# Supplementary Note: Interface Chemistry of a Minibinder Against a MepB Domain Containing Protein

The target surface covered by the binder is a mixed one. Strand residues supply an exposed phenylalanine, an isoleucine and several arginines. The loops around them add a tryptophan, a tyrosine, lysines and a short acidic stretch. Greasy, basic and acidic patches therefore lie close together, and a binder has to answer each in kind. The target is a MepB domain containing protein from Micrococcaceae, and the binder is a minibinder of 91 residues. Structures and binding effects alike are computed, and no experiment has yet tested them.

## Sequences and starting contacts

Target: MWEQWGLPVVDAVPEPESGEYQAHTLYLAGRRAVFRVAKTTPTKVGQFVTLWQRSVAGPIRPFDMSDGVELFVVQAGVGAGLGMFMFPLAVLAHHGVLSVSGKGGKRAMRVYPPDVETTSAQARRTQAWQCEYFLAPDASAERVRALISA

Starting binder: NDEEDDDDILDYIDVFLDEFKKAIKKGDDTPKIYRRFLLDLKYLRSMYKKQPKKSEKVEELFDAAIESLEAGKGNLKDILKIMEKIKKLLQ

Folding the sequences together gives this model.
């Protein structure tokens, strides 16, 4: 997918935790990014992914707007529906995923690729905003650049 | 209003169980790994406290595992068994 989009991955480094979600830091077009691969879980629609930092004191915490990460990249979907969510910092902050000045935020998220059938009103709303940032493997170069530059 | 898409404690338990199983398989018994188990158990305990429906048995299991690790007396295999029991009771 990276090659088809013309987005070379630069300086990919495994994170100390969340290795089962392929947790890495990396650079895309000069922007610092966090990478994850979401996992299907047995009893719920969509896929689950951890998105935490280990604080110096020891407890897990959300990513914060001040952590210096510009993009949150989550590979999601199965089979023909496989693709990539490219979440800009401001989008995740707006939806309460990131902490702002150490307040709020989450330590994991559930993602809903476009081909997942959501049934609850909340899951439908979440899927709707998330899918604005989803790239299929055949996404146009124009769309890829638009999401990366957001 | 709090988010309606609640964090599911079972998802977090599964994540931490996988980490504990990896550590046991490697024979990792360093103070660092015991401290991580303790911190992750405390996080799960705080999540459980927020659940609308709570069981005294589950609370006792969490508290016993945490107390054992804090006292320096827990072993990783016994803690894993306690976590598996907690998971079963929550399913």
């Amino acid at each position: 997918m990276w090659e088809q989009w013309g987005l070379p991955v630069v300086d990919a480094v495994p994170e100390p935790e969340s290795g089962e979600y392929q947790a890495h830091t990396l650079y895309l077009a000069g922007r610092r990014a966090v990478f994850r691969v979401a996992k299907t879980t047995p009893t719920k629609v969509g896929q689950f992914v951890t998105l935490w930092q280990r604080s110096v004191a020891g407890p897990i915490r959300p990513f914060d707007m001040s952590d210096g990460v510009e993009l949150f990249v989550v590979q999601a979907g199965v089979g023909a529906g496989l693709g990539m969510f490219m979440f800009p910092l401001a989008v995740l902050a707006h939806h309460g995923v990131l902490s702002v000045s150490g307040k709020g935020g989450k330590r994991a998220m559930r993602v809903y690729p476009p081909d997942v059938e959501t049934t609850s009103a909340q899951a439908r709303r979440t899927q709707a905003w998330q899918c604005e940032y989803f790239l299929a493997p055949d996404a146009s170069a124009e769309r890829v650049r638009a999401l990366i530059s957001a | 209003n709090d988010e309606e898409d609640d964090d599911d404690i079972l998802d977090y338990i599964d994540v931490f169980l996988d980490e504990f199983k990896k550590a046991i398989k490697k024979g990792d018994d360093t103070p660092k790994i015991y401290r991580r188990f303790l911190l992750d158990l405390k996080y799960l305990r705080s999540m459980y406290k927020k659940q609308p429906k709570k069981s005294e048995k589950v609370e006792e299991l969490f508290d016993a595992a945490i107390e054992s690790l804090e006292a320096g007396k827990g072993n990783l295999k016994d803690i894993l068994k306690i976590m598996e029991k907690i998971k079963k009771l929550l399913q």

In the starting model, the binder's N-terminal loop and first two helices carry the main contacts. Binder Glu4 pairs with target Arg125, Asp11 with Arg110, Arg36 with Glu17, and Asp40 with Arg54. Binder Tyr12, Val15 and Phe16 lie against target Trp52, while Tyr43 covers Ile60 and Arg107. The starting design is the first incumbent. Every trial combines mutations, so each outcome belongs to the set.

## The N-terminal loop and the aromatic positions

Trial 1 carries p.Glu4Asn and p.Asp5Glu. With both in place, binding is predicted to stay level, and the incumbent stands. Glu4 gives up its salt bridge with target Arg125 and its contact with Gln122; Asn4 only grazes Lys44. Glu5, one carbon longer than Asp5, now hydrogen-bonds to Gln122 and Thr126. The new contacts plausibly offset the lost ones.

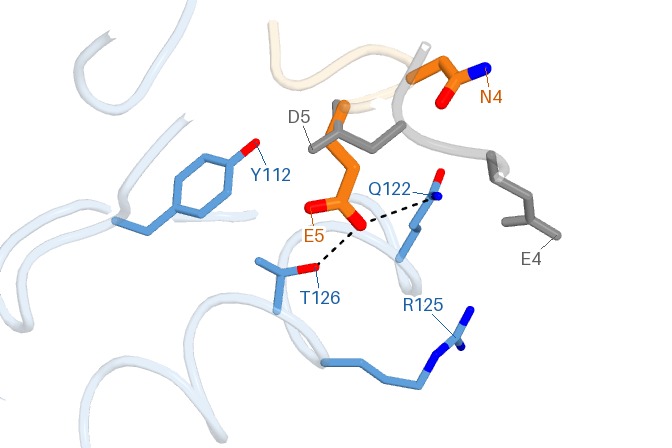
Close-up of p.Glu4Asn and p.Asp5Glu with target Gln122, Arg125 and Thr126; old side chains are gray, new ones orange and target residues blue. Throughout, dashed lines are the polar contacts of just the one model drawn; the text follows the consensus of the predictions, so the two can differ.

Trial 2 carries p.Asp8Gln, p.Asp40Gln and p.Tyr43Leu. Together they make predicted binding much weaker, and the incumbent stands. The model settles on no reliable placement, so the new contacts cannot be read. In the incumbent, Asp40 pairs with target Arg54 and Tyr43 covers Ile60 and Arg107. Neutral Gln40 cannot form that salt bridge, which may contribute to the loss.

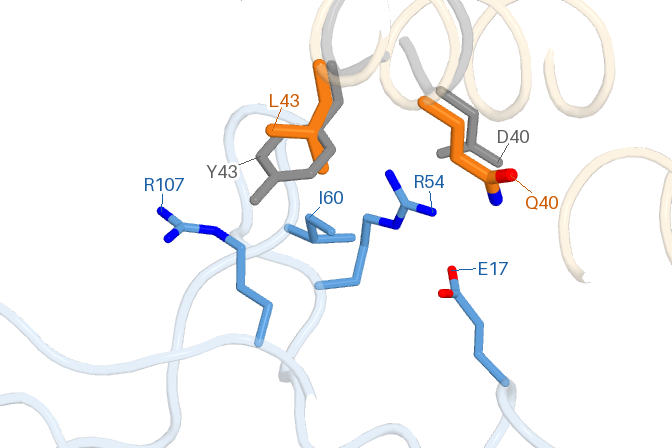
Close-up of p.Asp40Gln and p.Tyr43Leu, laid onto the earlier pose, with target Arg54, Ile60 and Arg107.

Trial 3 carries p.Glu4Thr and p.Tyr43Glu. When the pair is modeled, the complex is predicted to be destabilized, and the incumbent stands. Thr4 makes only slight contact with target Lys106. Glu43 gains a salt bridge with Arg107 but leaves Ile60 uncovered, perhaps because a charged side chain suits that greasy residue poorly. The pose also shifts, costing contacts from Val15, Phe16 and Arg36.

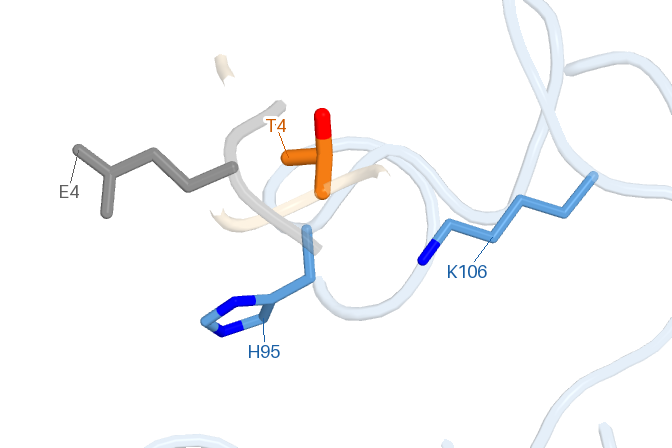
Close-up of p.Glu4Thr, with the old binder laid onto the new pose, near target His95 and Lys106.

Trial 4 carries p.Glu4Gln and p.Tyr12Met. The expected effect on affinity is beneficial, and this design becomes the incumbent. Gln4 keeps its contact with target Gln122 without the salt bridge to Arg125. Tyr12 had touched Trp52, Arg107 and Ala108; Met12 instead lies against Phe48 and Trp52, where a flexible, nonpolar side chain is probably at home. As the pose shifts, Asp8 gains a salt bridge with Arg110.

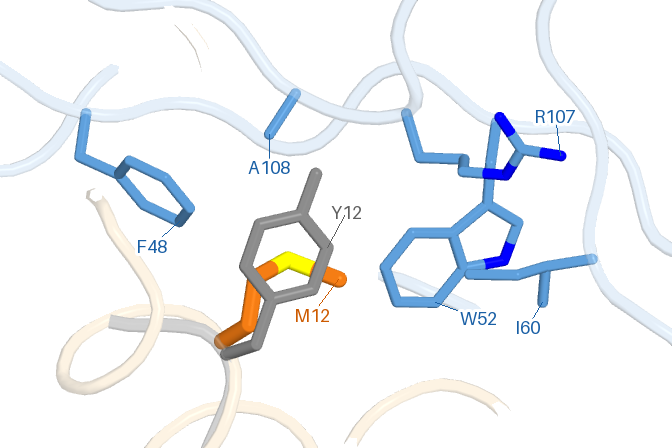
Close-up of p.Tyr12Met with target Phe48, Trp52, Arg107 and Ala108.

## Helix 1 and the acidic loop

Trial 5 carries p.Asp11Lys and p.Glu19Trp. With both in place, binding is predicted to fall steeply, and the incumbent stands. In the incumbent, Asp11 touches target Thr41 and Phe48 and pairs with Arg110, while Glu19 lightly meets Ser18. The new pose is too uncertain to interpret. Lys11 would set positive charge near Arg110, a likely source of repulsion.

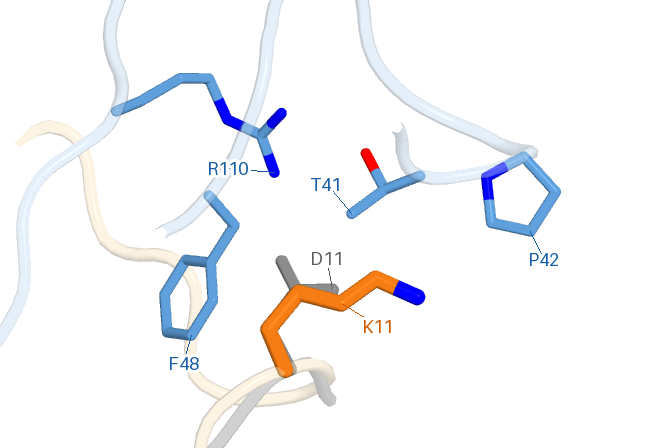
Close-up of p.Asp11Lys with target Thr41, Phe48 and Arg110.

Trial 6 carries p.Lys22Met and p.Arg36Pro. The two make predicted binding weaker, and the incumbent stands. Lys22 loses its salt bridge with target Glu20, and Met22 finds no lasting partner. Arg36 loses its salt bridge with Glu17, leaving Pro36 with a faint touch on Arg54. Proline also fits poorly within a helix, which may add to the cost.

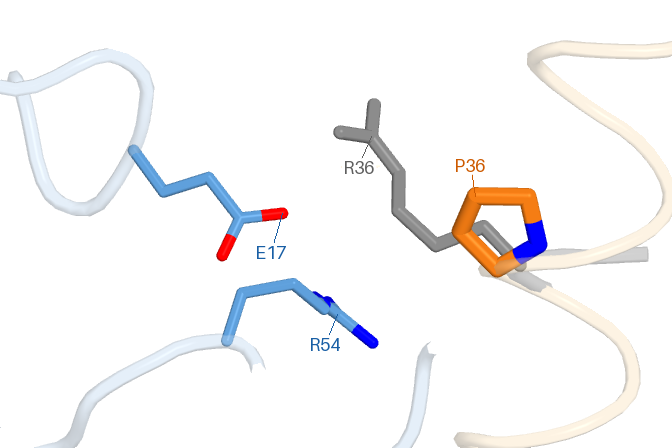
Close-up of p.Arg36Pro with target Glu17 and Arg54.

Trial 7 carries p.Glu19Asp and p.Arg35Ala. When they are modeled together, the complex is predicted to be destabilized, and the incumbent stands. Asp19 gains a salt bridge with target Arg54 but sits near like-charged Glu17. Arg35 had hydrogen-bonded to the backbone of Ala57; Ala35 is too short to replace that contact. The pose shifts, and Met12 leaves Phe48 while Val15 leaves Tyr21. The new salt bridge apparently does not cover these losses.

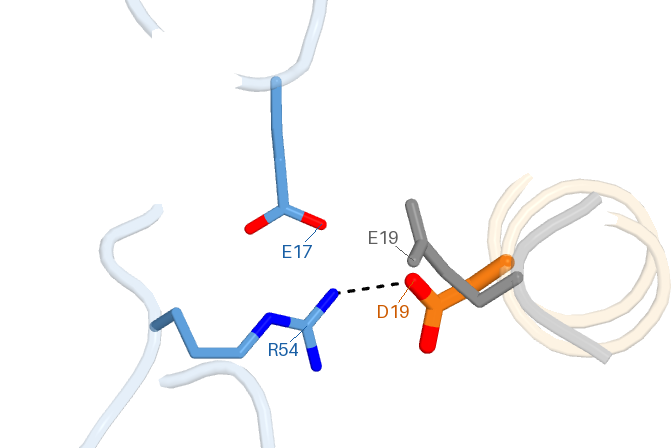
Close-up of p.Glu19Asp, with the old binder laid onto the new pose, near target Glu17 and Arg54.

## Helix 2 and the Arg54 region

Trial 8 carries p.Arg36Gln and p.Tyr43Trp. The expected effect on affinity is beneficial, and this design becomes the incumbent. Arg36 had paired with target Glu17 while crowding Arg54 with like charge. Gln36 still reaches Glu17, through a hydrogen bond, and rests against Arg54 without that repulsion, a plausible advantage. Trp43 keeps Tyr43's contacts with Ile60 and Arg107. The pose shifts, and Leu10 and Asp11 both gain contact with Thr43.

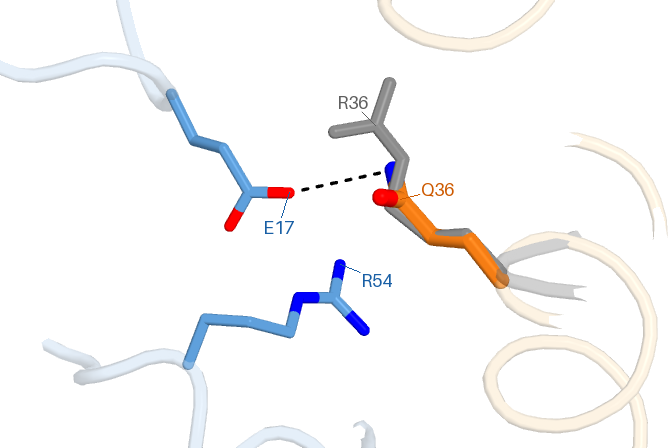
Close-up of p.Arg36Gln with target Glu17 and Arg54.

Trial 9 carries p.Asp11Asn, p.Val15Asn and p.Arg35Phe. With all three in place, binding is predicted to fall steeply, and the incumbent stands. Asp11 had paired with target Arg110, Val15 had nestled against Tyr21, Thr50 and Trp52, and Arg35 had bonded to the backbone of Ala57. No dependable pose shows what replaces them. Polar Asn15 is probably a poor match for the aromatic rings.

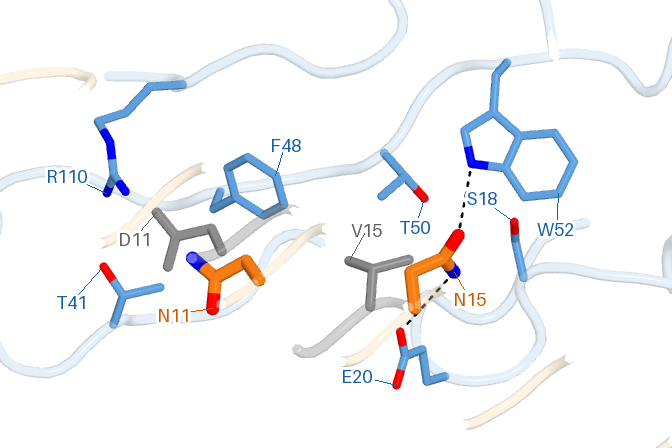
Close-up of p.Asp11Asn and p.Val15Asn with target Phe48, Trp52 and Arg110.

Trial 10 carries p.Leu10Ile, p.Val15Ile and p.Asp40Arg. Together they make predicted binding much weaker, and the incumbent stands. The first two changes are conservative: Leu10 had met target Thr43, and Val15 had met Tyr21, Thr50 and Trp52. Asp40 had paired with Arg54, and Arg40 would bring like charge there, a likely penalty. The pose is again too unsettled to confirm it.

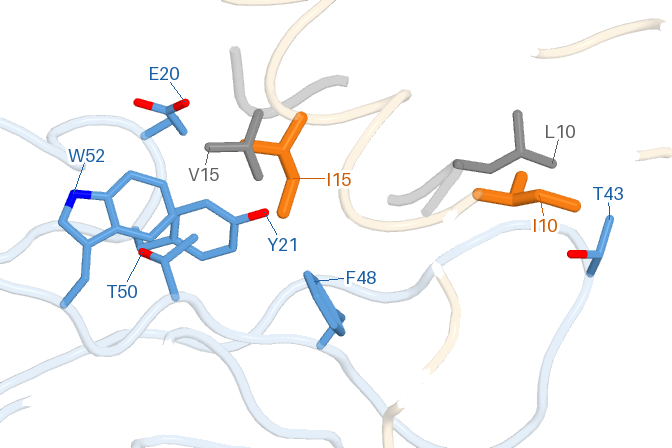
Close-up of p.Leu10Ile and p.Val15Ile with target Tyr21, Thr43, Thr50 and Trp52.

Trial 11 carries p.Gln4Arg, p.Glu19Asp and p.Asp40Ala. When the three are modeled, the complex is predicted to be strongly destabilized, and the incumbent stands. Gln4 had hydrogen-bonded to the backbone of target Arg107 and Ala108; at Arg4 only the binder's own backbone bonds, to Gln122. Ala40 cannot pair with Arg54. Asp19 does so instead, but again near Glu17, and this substitute is apparently insufficient. The pose shifts, and Leu10 and Asp11 lose loop contacts.

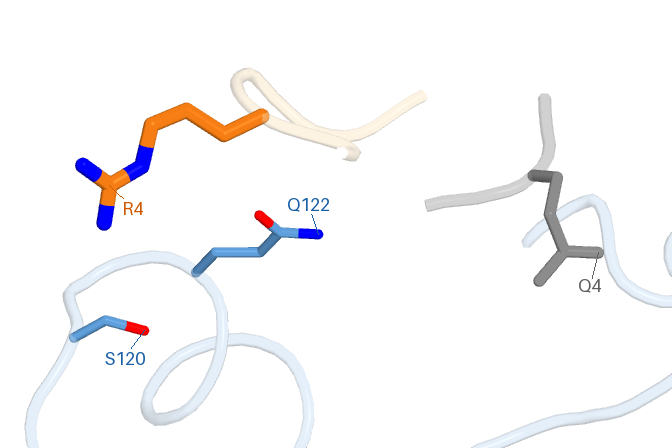
Close-up of p.Gln4Arg, with the old binder laid onto the new pose, near target Ser120 and Gln122.

## The Phe48 and Trp52 patch

Trial 12 carries p.Gln4Tyr and p.Asp11Ala. The expected effect on affinity is beneficial, and this design becomes the incumbent. Tyr4 keeps a hydrogen bond to the backbone of target Arg107 and its contact with Ala108. Ala11 gives up Thr41, Thr43 and the salt bridge with Arg110 but stays on Phe48, which a small, nonpolar side chain plausibly suits. Asp8 still pairs with Arg110, and Asp5 gains a salt bridge with Lys44.

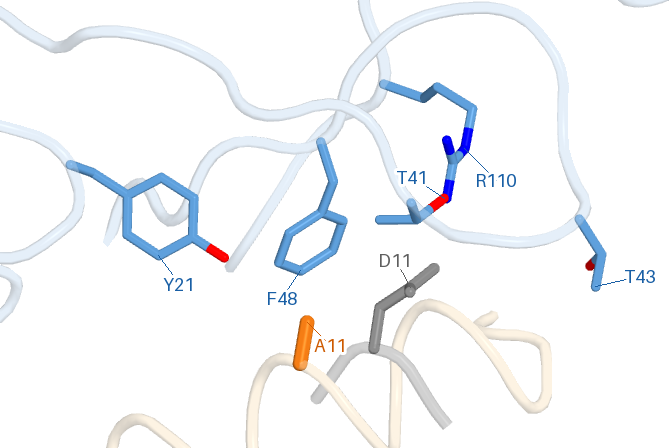
Close-up of p.Asp11Ala with target Thr41, Thr43, Phe48 and Arg110.

Trial 13 carries p.Tyr4Phe and p.Gln36Ser. With both in place, binding is predicted to stay level, and the incumbent stands. Phe4 lacks the hydroxyl group, loses the hydrogen bond to the backbone of target Arg107, and only skims Phe48 and Ala108. Ser36 leaves Arg54 but hydrogen-bonds to the backbone of Gly58. Gains and losses may roughly cancel.

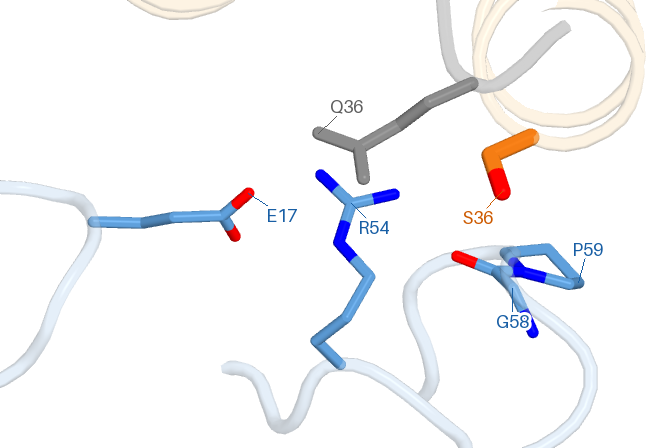
Close-up of p.Gln36Ser with target Arg54, Gly58 and Pro59.

Trial 14 carries p.Asp2Gln and p.Met12Phe. The pair makes predicted binding no different, and the incumbent stands. Asp2 had lightly touched target Gly105 and Lys106; Gln2 holds nothing consistently. Phe12 keeps Phe48 and Trp52 and adds Arg107 and Ala108, as its broad ring might allow. Elsewhere, Tyr4 loses Ala108 and Asn1 loses a backbone hydrogen bond to Lys106.

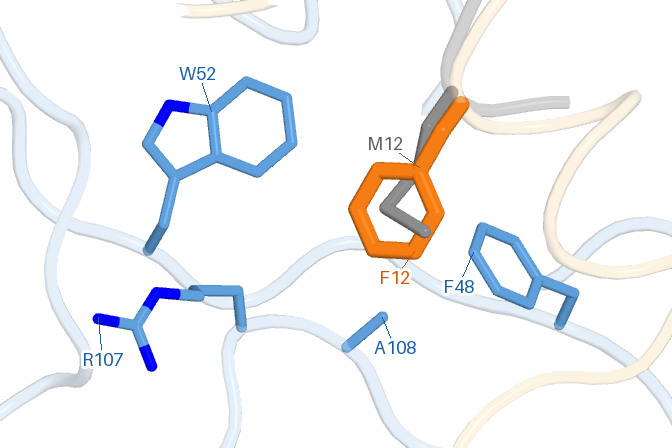
Close-up of p.Met12Phe with target Phe48, Trp52, Arg107 and Ala108.

Trial 15 carries p.Ala11Val and p.Glu19Met. When both are modeled, the complex is predicted to be destabilized, and the incumbent stands. Val11 keeps target Phe48 and adds Thr41, so its own contacts do not explain the result. Met19 touches Glu17 more weakly than Glu19 did. Val15 also loses Glu20, and Asn1 loses Lys106. The extra bulk at position 11 may disturb the fit.

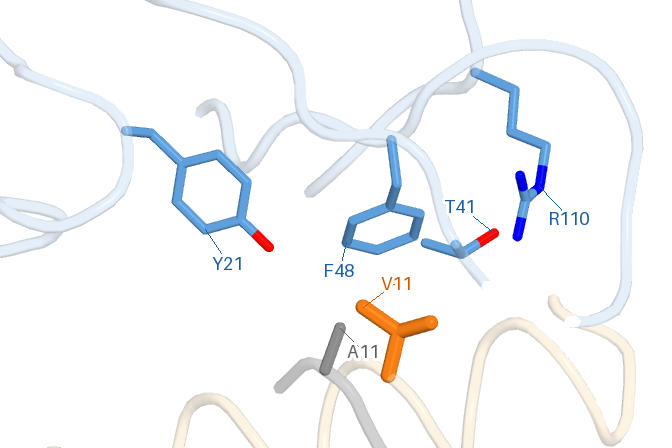
Close-up of p.Ala11Val with target Thr41, Phe48 and Arg110.

## The basic pair and the Gly58–Pro59 stretch

Trial 16 carries p.Asp8Glu, p.Asp18Ser and p.Lys22Arg. The expected effect on affinity is beneficial, and this design becomes the incumbent. The longer Glu8 pairs with both target Lys44 and Arg110, where Asp8 held only Arg110. Ser18 replaces like charge near Glu20 with a hydrogen bond to it. Arg22 hydrogen-bonds to the backbone of Pro16, where Lys22 had no stable contact. Better-matched charge and polarity plausibly help, though the shares are unknown.

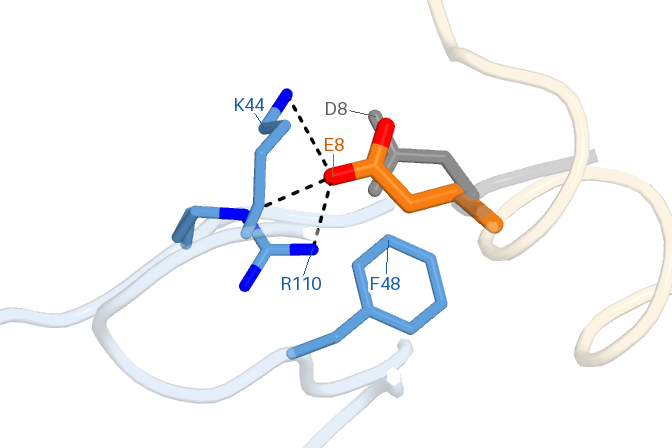
Close-up of p.Asp8Glu with target Lys44, Phe48 and Arg110.

Trial 17 carries p.Glu8Tyr and p.Leu39Arg. With both in place, binding is predicted to fall steeply, and the incumbent stands. Tyr8 reaches target Phe48, Arg107 and Ala108 but, being uncharged, cannot replace the salt bridges with Lys44 and Arg110, a likely cost. Asp7 recovers only the one with Arg110. Arg39 keeps Pro59 but loses Gly58, and the shifted pose strips Asp2 of its salt bridge with Arg107.

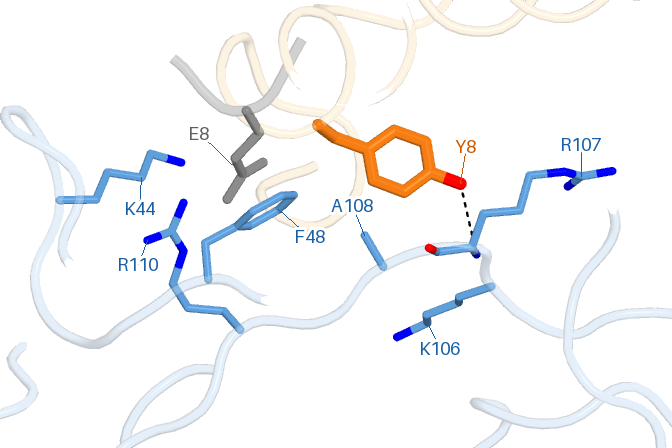
Close-up of p.Glu8Tyr with target Lys44, Phe48, Arg107, Ala108 and Arg110.

Trial 18 carries p.Lys32Leu and p.Leu39Glu. The pair makes predicted binding no different, and the incumbent stands. Leu32 just brushes target Val56 and Ala57, where Lys32 had no steady contact. Glu39 stays against Pro59 but leaves Gly58. These small changes may simply balance.

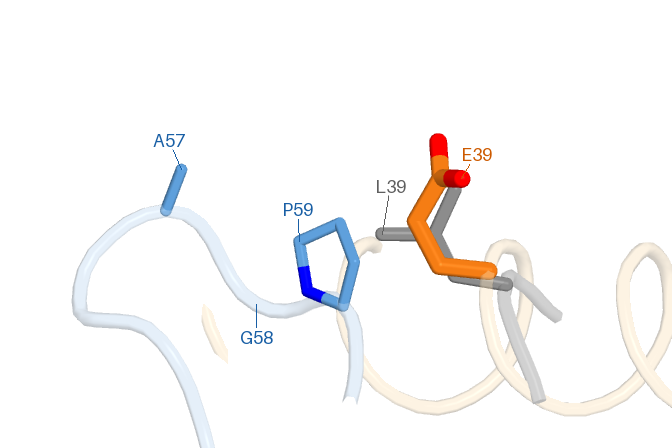
Close-up of p.Leu39Glu with target Ala57, Gly58 and Pro59.

The overall best is therefore the trial 16 design, predicted to bind far better than the starting one.

Final binder: NDEYDDDEILAMIDVFLSEFKRAIKKGDDTPKIYRQFLLDLKWLRSMYKKQPKKSEKVEELFDAAIESLEAGKGNLKDILKIMEKIKKLLQ

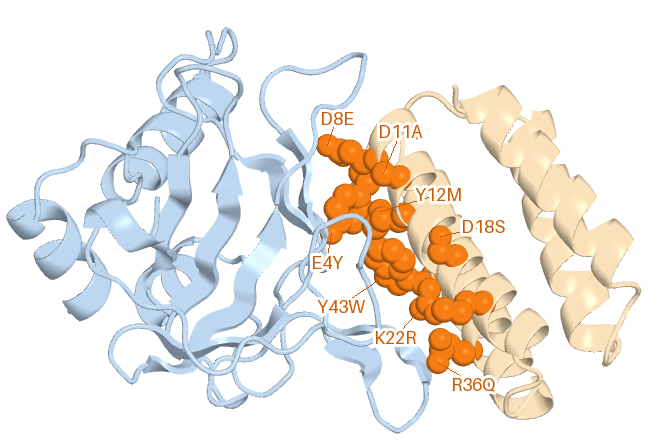
The whole final complex, with the target pale blue, the binder pale orange and the side chains that differ from the start shown as orange spheres.

## What this target wants from a binder

The predictions favor a nonpolar center with charges matched around it. At binder position 11, small Ala sits well on target Phe48; Lys, Asn and Val all appear in weaker designs. Position 12 accepts Met or Phe against Phe48 and Trp52. Val15 is best kept, since both designs that replace it fare far worse. Position 43 favors a large aromatic, ideally Trp, over Ile60 and Arg107, while Leu and Glu accompany losses.

Around that center, an acid at position 8 answers Lys44 and Arg110, with Glu reaching both. Asp40 should stay opposite Arg54: Gln, Arg and Ala all occur in much weaker designs. Position 4 suits Tyr, with Phe close behind, near Arg107 and Ala108. Near the target's acidic loop, Ser18 and Arg22 look favorable, and Gln or Ser serves at position 36, where Pro does not.

What to avoid is positive charge facing Arg54 or Arg110, acid crowding Glu17 or Glu20, and polar groups among the aromatic rings. Because the mutations always came in groups, these remain preferences of the model, not proven effects of single residues.